User: The target is ABM domain-containing protein, possibly a single domain of it. The binder is a nanobody, and both chains are numbered sequentially.
Target sequence: MGTQILTEVAARVDAQREEELLVGFHRLLQGPVPDGLVRTELLRGADGEWRIQTLWASREALDAMRALPEPPAAPSLFRSVGAEPHLAILEVAGQYADPVP
Starting nanobody: QVQLVESGGGLVQAGGSLRLSCAASGSLDIFIFVGWYRQAPGKQRELVAAIGVGDRLEYADSVKGRFTLSRDNAKNTVYLQMNSLKPEDTAVYYCNVIGWRQYWGQGTQVTVSS

Computed backbone of the complex, before any changes:
Amino acid sequence: MGTQILTEVAARVDAQREEELLVGFHRLLQGPVPDGLVRTELLRGADGEWRIQTLWASREALDAMRALPEPPAAPSLFRSVGAEPHLAILEVAGQYADPVP
Amino acid sequence: QVQLVESGGGLVQAGGSLRLSCAASGSLDIFIFVGWYRQAPGKQRELVAAIGVGDRLEYADSVKGRFTLSRDNAKNTVYLQMNSLKPEDTAVYYCNVIGWRQYWGQGTQVTVSS
């Protein structure tokens, strides 16, 4: 079983741009997702903080996406609403997921 | 796979106008960014104009007031109306859409003679 990778893209978003962020994320969900994307979530934090967490099936899947010459979608979405995103790349060292009833 | 077909480029005298079109093979509503870049010989590709989320328009400072970006969702087409053209606008113009992936057209040459 290969090691899964979580990418986290975080930014502070002005309150008047938050609806645009939600619309943009929804637009991404309507299109074809990259190979190896297991799940992605847009998360609201405190004090205008937002995150997009994306779970990748493997390091190879993430590397293939990052080898493309164009900027990735999640940072691009934050920039499109005037935010400055920060990226973290994390290996999944353990996890539990309960199947949703 | 998204295909983009650009048209409307050509040779024009300074002060003239051109309208570029970019027809997409599918809906533009899956993209967070739709617009135009250009690349002059020996230069890096630069943003010209784009429509982002919330239908926000963005223009390069060098084209503000002269270029107008619009879209026709029924035709899945993006237009760039270029007025008051200058020799400095000479470049290959590329249609670009950004979603999970980016897609680019093959480019259309715009040449502005003095």
Every structure and outcome discussed here is computed, and none has been tested in the laboratory. The first candidate carries R56D + W100N + Q102K, with one mutation in CDR2 and two in CDR3. How does it compare with the starting design as the baseline?

Expert: It is expected to be a far weaker binder, so the baseline stays as it is. In that baseline, the binder's Arg56 forms a salt bridge with the target's Glu20, although it also lies near the like-charged Arg17. Trp100 is buried among Leu28, Pro32, Val33, Pro34, Leu37, Thr40 and Ala73, and its side chain hydrogen-bonds to the backbone of Leu28. Gln102 rests on Glu70. The candidate's complex can't be placed reliably, so its new contacts are unknown. A likely factor is charge and polarity: Asp56 would face Glu20 with the same charge, and Asn100 is small and polar where a large aromatic ring had been. The three mutations can't be separated.

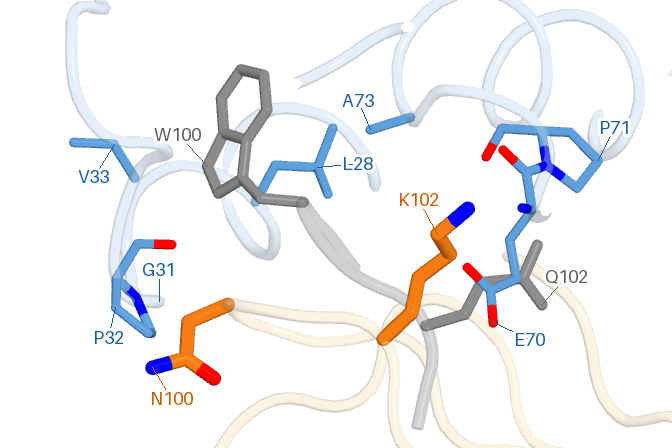
W100N and Q102K laid onto the baseline's pose, with old side chains gray, new ones orange and target residues, including Leu28, Pro32, Val33 and Glu70, blue. Here and below, any dashes link polar atoms that lie close in one sampled model; only those that persist from model to model count as bonds in the text.

User: Next, F31Y + G54S + R101F, one mutation in each CDR. What happens?

Expert: Predicted affinity increases, and all three mutations enter the baseline. Tyr31 keeps the backbone hydrogen bond to the target's Arg27 that Phe31 made. Ser54 grazes Glu20 and Arg27, where Gly54 grazed only Glu20. The clearest change is at 101: Arg101 touched Leu68 alone, while Phe101 also lies against Val33 and Pro34. A nonpolar ring probably suits that greasy patch better than a charged side chain, but the gain belongs to the trio.

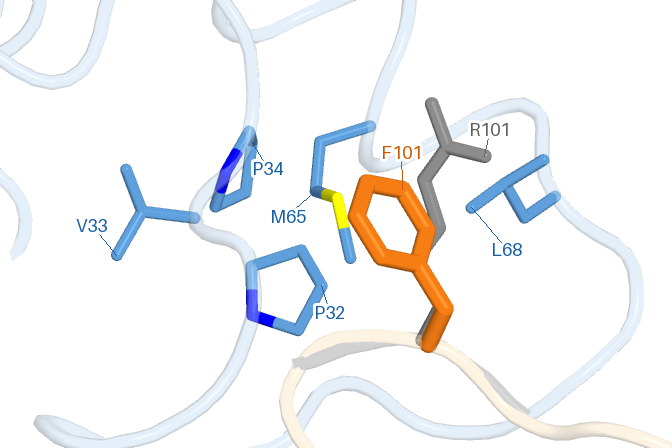
R101F in CDR3, shown with target residues Pro32, Val33, Pro34, Met65 and Leu68.

User: What about I98M, also in CDR3?

Expert: The candidate is a better predicted binder, and Met98 joins the baseline. Ile98 had no lasting contact with the target, whereas Met98 reaches Ser76. As this is a single mutation, the gain is its own. The longer side chain probably helps by closing a gap at the edge of the helix that carries Ser76.

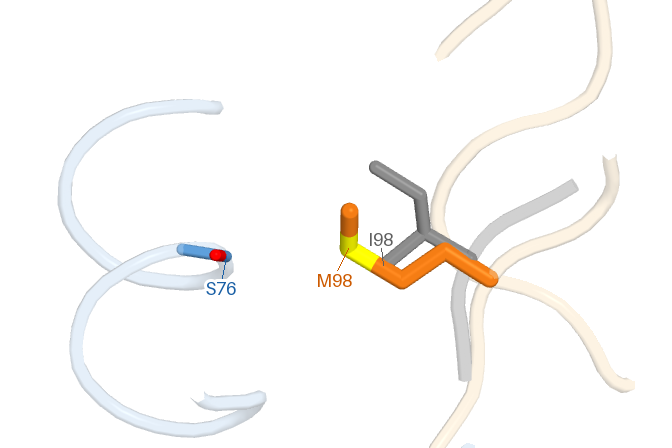
I98M in CDR3, shown with target residue Ser76.

User: Then G52L in CDR2, which swaps a residue with no side chain to speak of for a bulky nonpolar one?

Expert: Computed binding is essentially unchanged, so Gly52 remains in the baseline. Gly52 only brushes the target's Arg27. Leu52 settles on Ser80 instead, and the neighbouring Phe33 picks up Ser76. The added contacts bring no predicted benefit, perhaps because a nonpolar side chain gains little from a small polar serine.

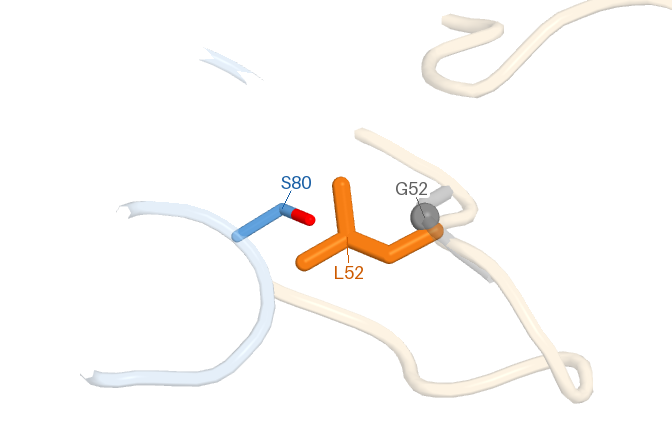
G52L in CDR2, shown with target residue Ser80.

User: Now Y31S + R56Q, in CDR1 and CDR2?

Expert: This pair is expected to hurt badly, and the baseline is kept. Before the change, Tyr31 holds Arg27 through a backbone hydrogen bond, and Arg56 pairs with Glu20 while lying along Arg17. Afterwards the predicted complex is too uncertain to read. Gln56 has no charge, so it can't form the salt bridge to Glu20, which may be part of the problem. How much is due to Ser31 is unknown.

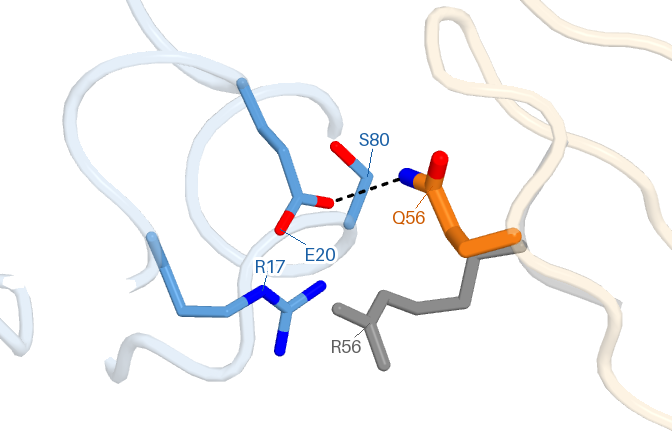
R56Q in CDR2, shown with target residues Arg17, Glu20 and Ser80.

User: How does D29Q + Y31W + V53K do, with two mutations in CDR1 and one in CDR2?

Expert: It is a much poorer predicted binder, and none of the three is carried forward. Gln29 preserves the backbone hydrogen bond that Asp29 makes to Arg27. Trp31 loses the one made by Tyr31 and leans on Pro32 instead. Val53 nestles against Glu20, Val23 and Gly24; Lys53 keeps those neighbours and adds Leu77, a backbone hydrogen bond to Arg27 and a side-chain one to Ser80. Phe101 also gains Pro32, while Ile32 loses Ser76 and Arg56 loses Arg17. More contacts do not mean a better prediction here. One plausible cost is placing a positive lysine beside the positive Arg27.

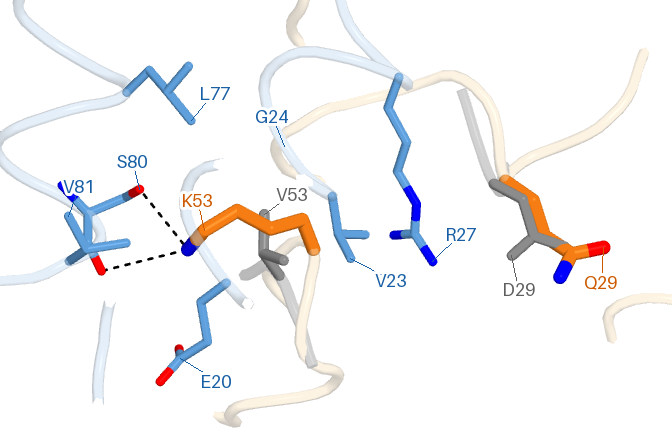
D29Q and V53K, shown with target residues including Glu20, Val23, Gly24, Arg27 and Ser80.

User: And S54N in CDR2, one polar side chain for another?

Expert: No real change in predicted affinity, so Ser54 stays. In the baseline it sits against the target's Glu20; Asn54 hydrogen-bonds to the adjacent Glu19 instead. Both side chains are small, polar and uncharged, which probably explains why the model treats them as near equals next to these acidic residues.

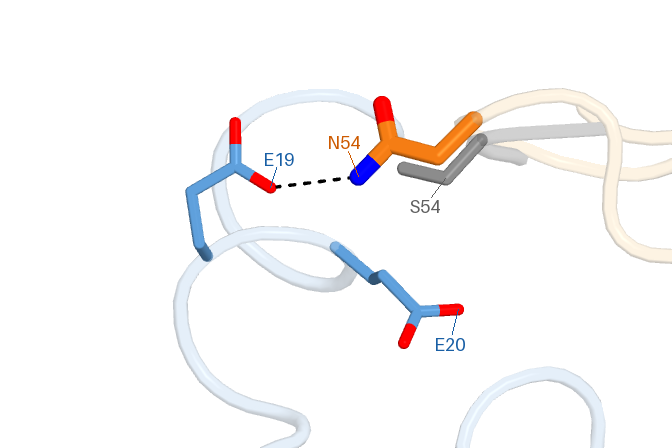
S54N in CDR2, shown with target residues Glu19 and Glu20.

User: What does F33Y do in CDR1?

Expert: It leaves computed binding about where it was, and Phe33 is retained. Both Phe33 and Tyr33 rest on the target's Ser80. The added hydroxyl makes no new contact, which fits the level result.

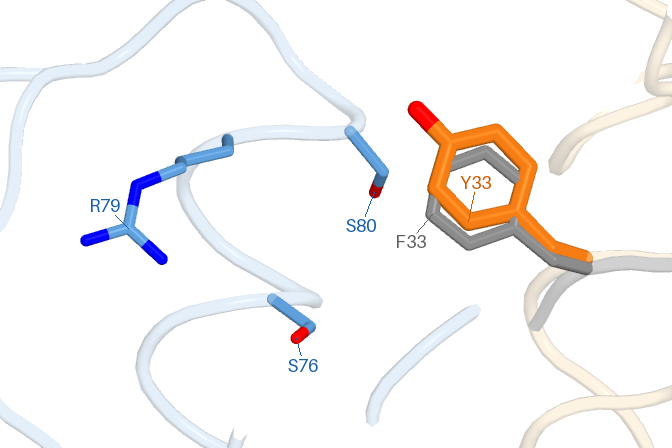
F33Y in CDR1, shown with target residues Ser76, Arg79 and Ser80.

User: Suppose two neighbours in CDR1 both become arginine: Y31R + I32R?

Expert: Predicted affinity decreases sharply, and the baseline is unchanged. Ile32 is one of its nonpolar anchors, touching Gly24, Leu28, Ser76 and Leu77, while Tyr31 supplies the backbone hydrogen bond to Arg27. With both arginines in place, no trustworthy arrangement of the complex emerges. Charge is the likely trouble: Arg32 would put a positive group in a largely nonpolar pocket, and both new residues lie near the target's own Arg27. The pair doesn't show which matters more.

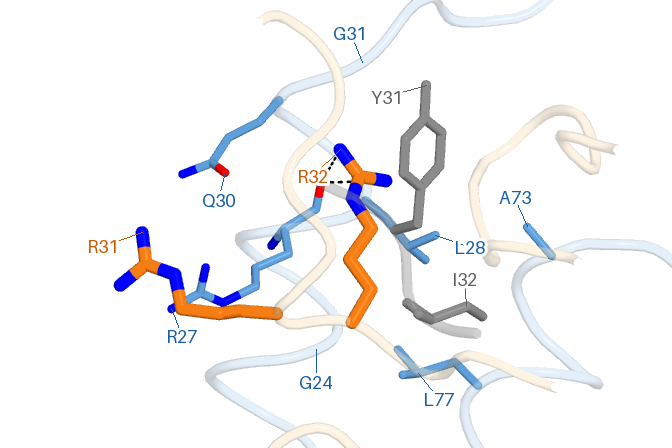
Y31R and I32R in CDR1, shown with target residues including Gly24, Arg27, Leu28 and Leu77.

User: Next, V53Q + F101M + Y103W, which spans CDR2 and CDR3?

Expert: This candidate is expected to be a far weaker binder, so all three are dropped. Val53 gives up its packing against Glu20, Val23 and Gly24; Gln53 hydrogen-bonds to the backbone of Glu20 and to Arg27. Phe101 covers Val33, Pro34, Met65 and Leu68, but Met101 keeps only Pro34. Trp103 sits more firmly on Pro32 than Tyr103 did, and Tyr31 loses its backbone hydrogen bond to Arg27. The lost nonpolar contact probably outweighs the new polar bonds, though the shares of the three mutations stay unknown.

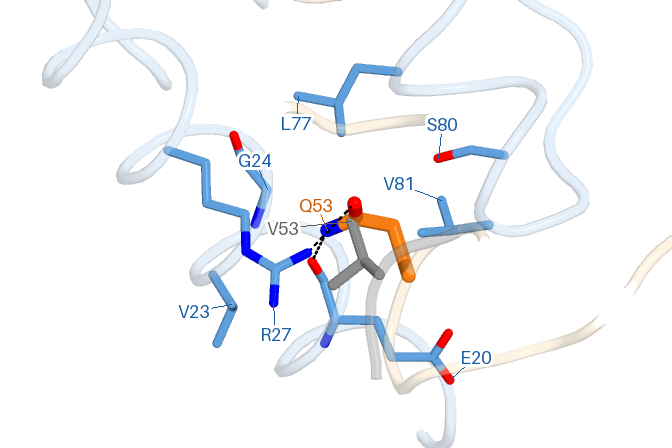
V53Q in CDR2, shown with target residues including Glu20, Val23, Gly24 and Arg27.

User: What if G52L returns together with F33A?

Expert: The pair is expected to help, and both mutations enter the baseline. Phe33 rested on Ser80; Ala33 has no lasting contact, and Leu52 takes over that serine. G52L alone made no difference earlier, so the gain depends on Ala33 or on the combination, and F33A has not been tried by itself. The contacts alone don't explain the improvement. The smaller alanine may simply leave room for Leu52.

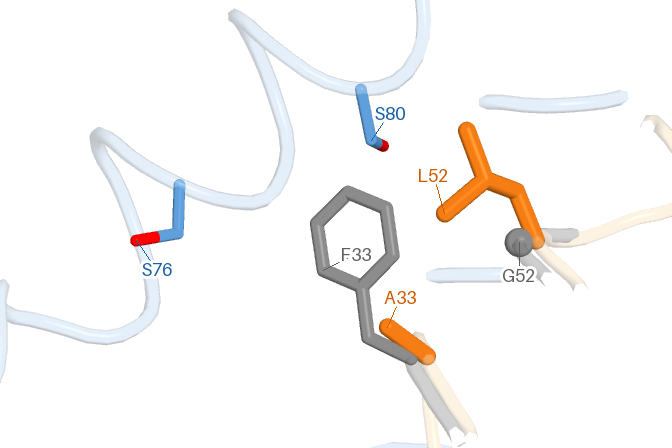
F33A and G52L, shown with target residues Ser76 and Ser80.

User: Now V53M in CDR2, still nonpolar but longer?

Expert: It is a poorer predicted binder, by a plain margin, and Val53 stays. Met53 still touches Val23 and Gly24 but trades Glu20 for Arg27 and Val81. Since nothing else is mutated, the loss belongs to this change. The compact valine probably fits better than a longer, more flexible side chain.

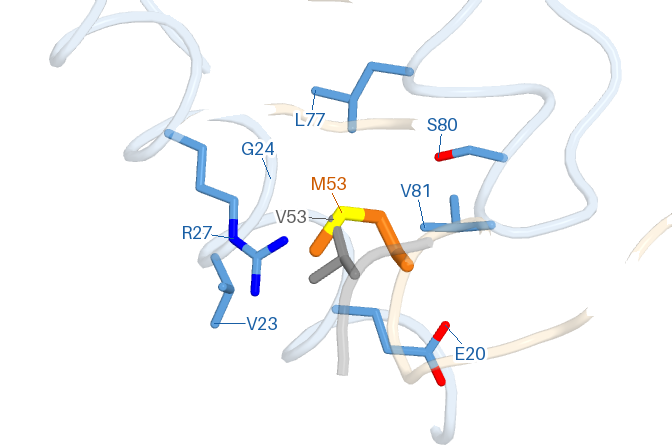
V53M in CDR2, shown with target residues including Glu20, Val23, Gly24, Arg27 and Val81.

User: And I30L + I32L + G99F, two subtle changes in CDR1 and a large one in CDR3?

Expert: Computed binding goes down steeply, and the baseline is kept. Leu30 still rests on Gln30 of the target, as Ile30 did. Leu32 keeps Gly24, Leu28 and Leu77 but loses Ser76. Gly99 had only slight contact with Leu28 and Ala73; Phe99 presses on Leu28 and Gly31. Meanwhile Trp100 loses Thr40, and the binder's framework Arg71 is no longer close to Arg27. The bulk of Phe99 may disturb its neighbour Trp100, but the three mutations were not separated.

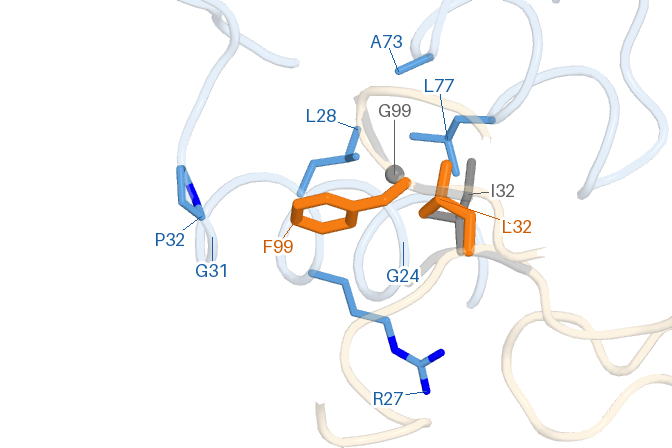
I32L and G99F, shown with target residues including Gly24, Leu28, Gly31 and Leu77.

User: How about I30F + G99R + W100F?

Expert: Again a far poorer predicted binder, and nothing carries over. Phe30 only skims Arg27 and Gln30. Arg99 lies against Arg27, Leu28 and Gly31. Phe100 keeps most of Trp100's nonpolar neighbours but loses Thr40 and the hydrogen bond to the backbone of Leu28. Elsewhere, Phe101 swaps Met65 for Pro32, and Arg71 moves away from Arg27. Phenylalanine's side chain can't hydrogen-bond as tryptophan's does, which is a probable part of the loss; the rest can't be divided up.

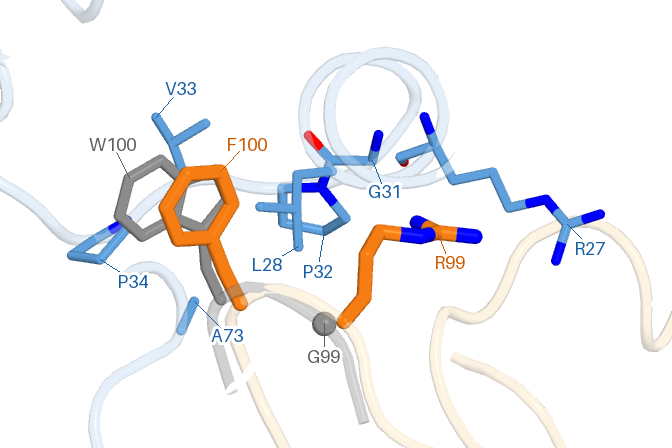
G99R and W100F in CDR3, shown with target residues including Arg27, Leu28, Val33 and Pro34.

User: Then Y31F + M98K + F101V?

Expert: This trio is expected to hurt a great deal, and the baseline holds. Phe31 still makes the backbone hydrogen bond to Arg27. Lys98 loses Met98's contact with Ser76, and Val101 keeps Pro34 but gives up Met65 and Leu68. Valine is probably too small to cover what the phenylalanine ring covered, though the blame can't be pinned on one position.

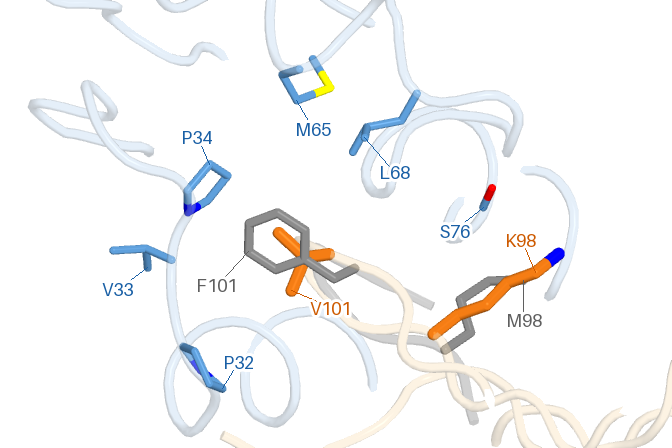
M98K and F101V in CDR3, shown with target residues including Pro34, Met65, Leu68 and Ser76.

User: What does I30L + S54N + R56I do?

Expert: It is expected to be a weaker binder, plainly though not drastically, and the baseline remains. Leu30 has only slight contact with Arg27 and Gln30, and Asn54 stays on Glu20 as Ser54 did. Ile56 still touches Glu20, but the salt bridge and the contact with Arg17 are gone. Asp29 gains a salt bridge with Arg27. Losing the charge that answers Glu20 is a reasonable explanation, although Leu30 may contribute.

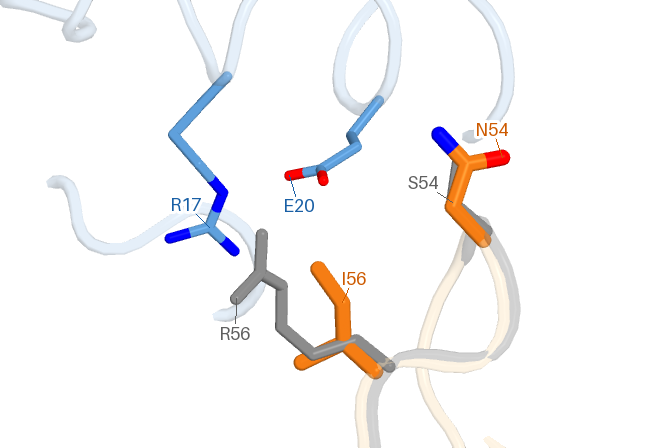
S54N and R56I in CDR2, shown with target residues Arg17 and Glu20.

User: And L52Q + S54N + G99R?

Expert: Predicted affinity drops by a large amount, so none is adopted. Gln52 only skims Ser80, where Leu52 sat firmly. Asn54 keeps Glu20. Arg99 gains side-chain hydrogen bonds to the backbones of Arg27, Leu28, Gly31 and Pro32, while Ile32 loses Ser76. All those new bonds do not rescue the prediction. The positive charge of Arg99 next to Arg27 may count against it, but Gln52 changes as well.

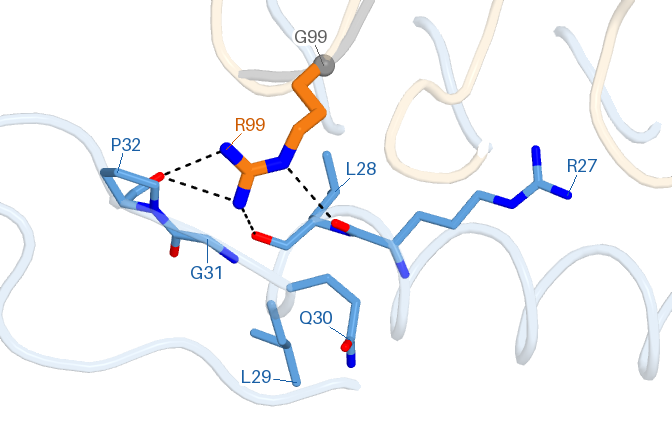
G99R in CDR3, shown with target residues including Arg27, Leu28, Gly31 and Pro32.

User: What about F101Y alone in CDR3?

Expert: It is predicted to bind about as well as the baseline, which keeps Phe101. Tyr101 touches the same Pro34, Met65 and Leu68. The aromatic ring is preserved, and that is probably what this patch responds to.

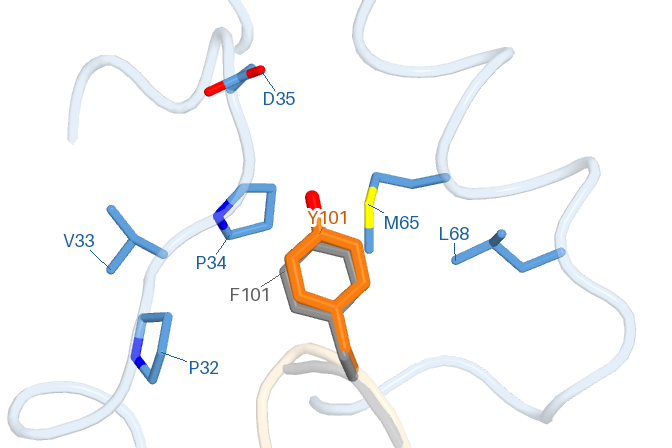
F101Y in CDR3, shown with target residues including Val33, Pro34, Met65 and Leu68.

User: And Y31K + G99S?

Expert: This is a much weaker predicted binder, and the baseline stands. Tyr31's backbone hydrogen bond to Arg27 and Gly99's light touch on Leu28 and Ala73 are the starting contacts; the new complex is too uncertain to show what replaces them. Lys31 would bring a positive charge near Arg27, a plausible problem, but the effect of Ser99 is not isolated.

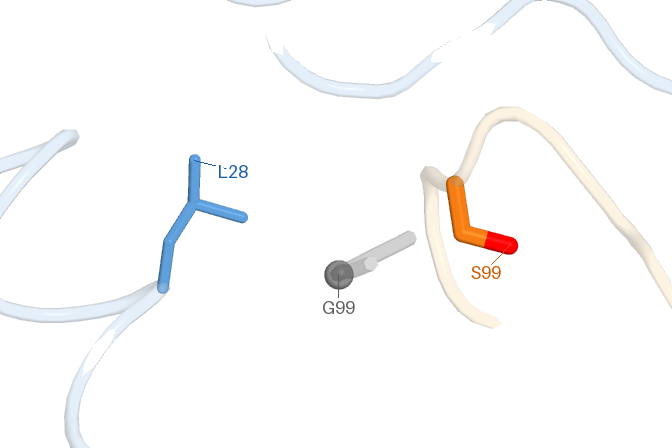
G99S in CDR3, laid onto the baseline's pose and shown with target residue Leu28.

User: Which design is the overall best, and what has changed since the start?

Expert: The best is the baseline carrying F31Y + F33A + G52L + G54S + I98M + R101F. It is predicted to be a far stronger binder than the starting nanobody, and its modelled interface is confident.
Final nanobody: QVQLVESGGGLVQAGGSLRLSCAASGSLDIYIAVGWYRQAPGKQRELVAAILVSDRLEYADSVKGRFTLSRDNAKNTVYLQMNSLKPEDTAVYYCNVMGWFQYWGQGTQVTVSS

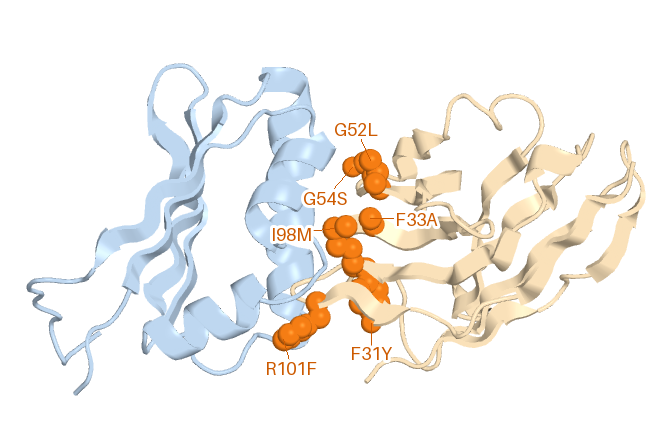
The whole final complex, with the target pale blue, the binder pale orange and the side chains that differ from the start as orange spheres.

User: So what does this target want from a binder?

Expert: The predictions favor a nonpolar core with a few well-placed polar contacts. Trp100 is the centerpiece, filling the pocket from Leu28 to Ala73 and bonding to Leu28's backbone; Asn and Phe there appear only in losing combinations. Position 101 favors an aromatic ring over Pro34, Met65 and Leu68, with Phe and Tyr equivalent. Ile32 suits its nonpolar pocket, and compact Val53 is preferred over Met in a direct comparison. Met98 helps on its own by reaching Ser76.

Around the rim, Arg56 is worth keeping opposite Glu20, since Asp, Gln and Ile all come with losses, though never alone. Position 54 accepts a small polar residue, either Ser or Asn. Leu52 is favored alongside Ala33, not by itself. Tyr31 is the safest choice beside Arg27, although its replacements were always tested in company.

What to avoid, with the same caution, is extra positive charge near Arg27 and any side chain at Gly99, where Phe, Arg and Ser all appear in much weaker candidates. New hydrogen bonds are no guarantee either: several candidates gain them and are still predicted to bind worse when the nonpolar packing is disturbed.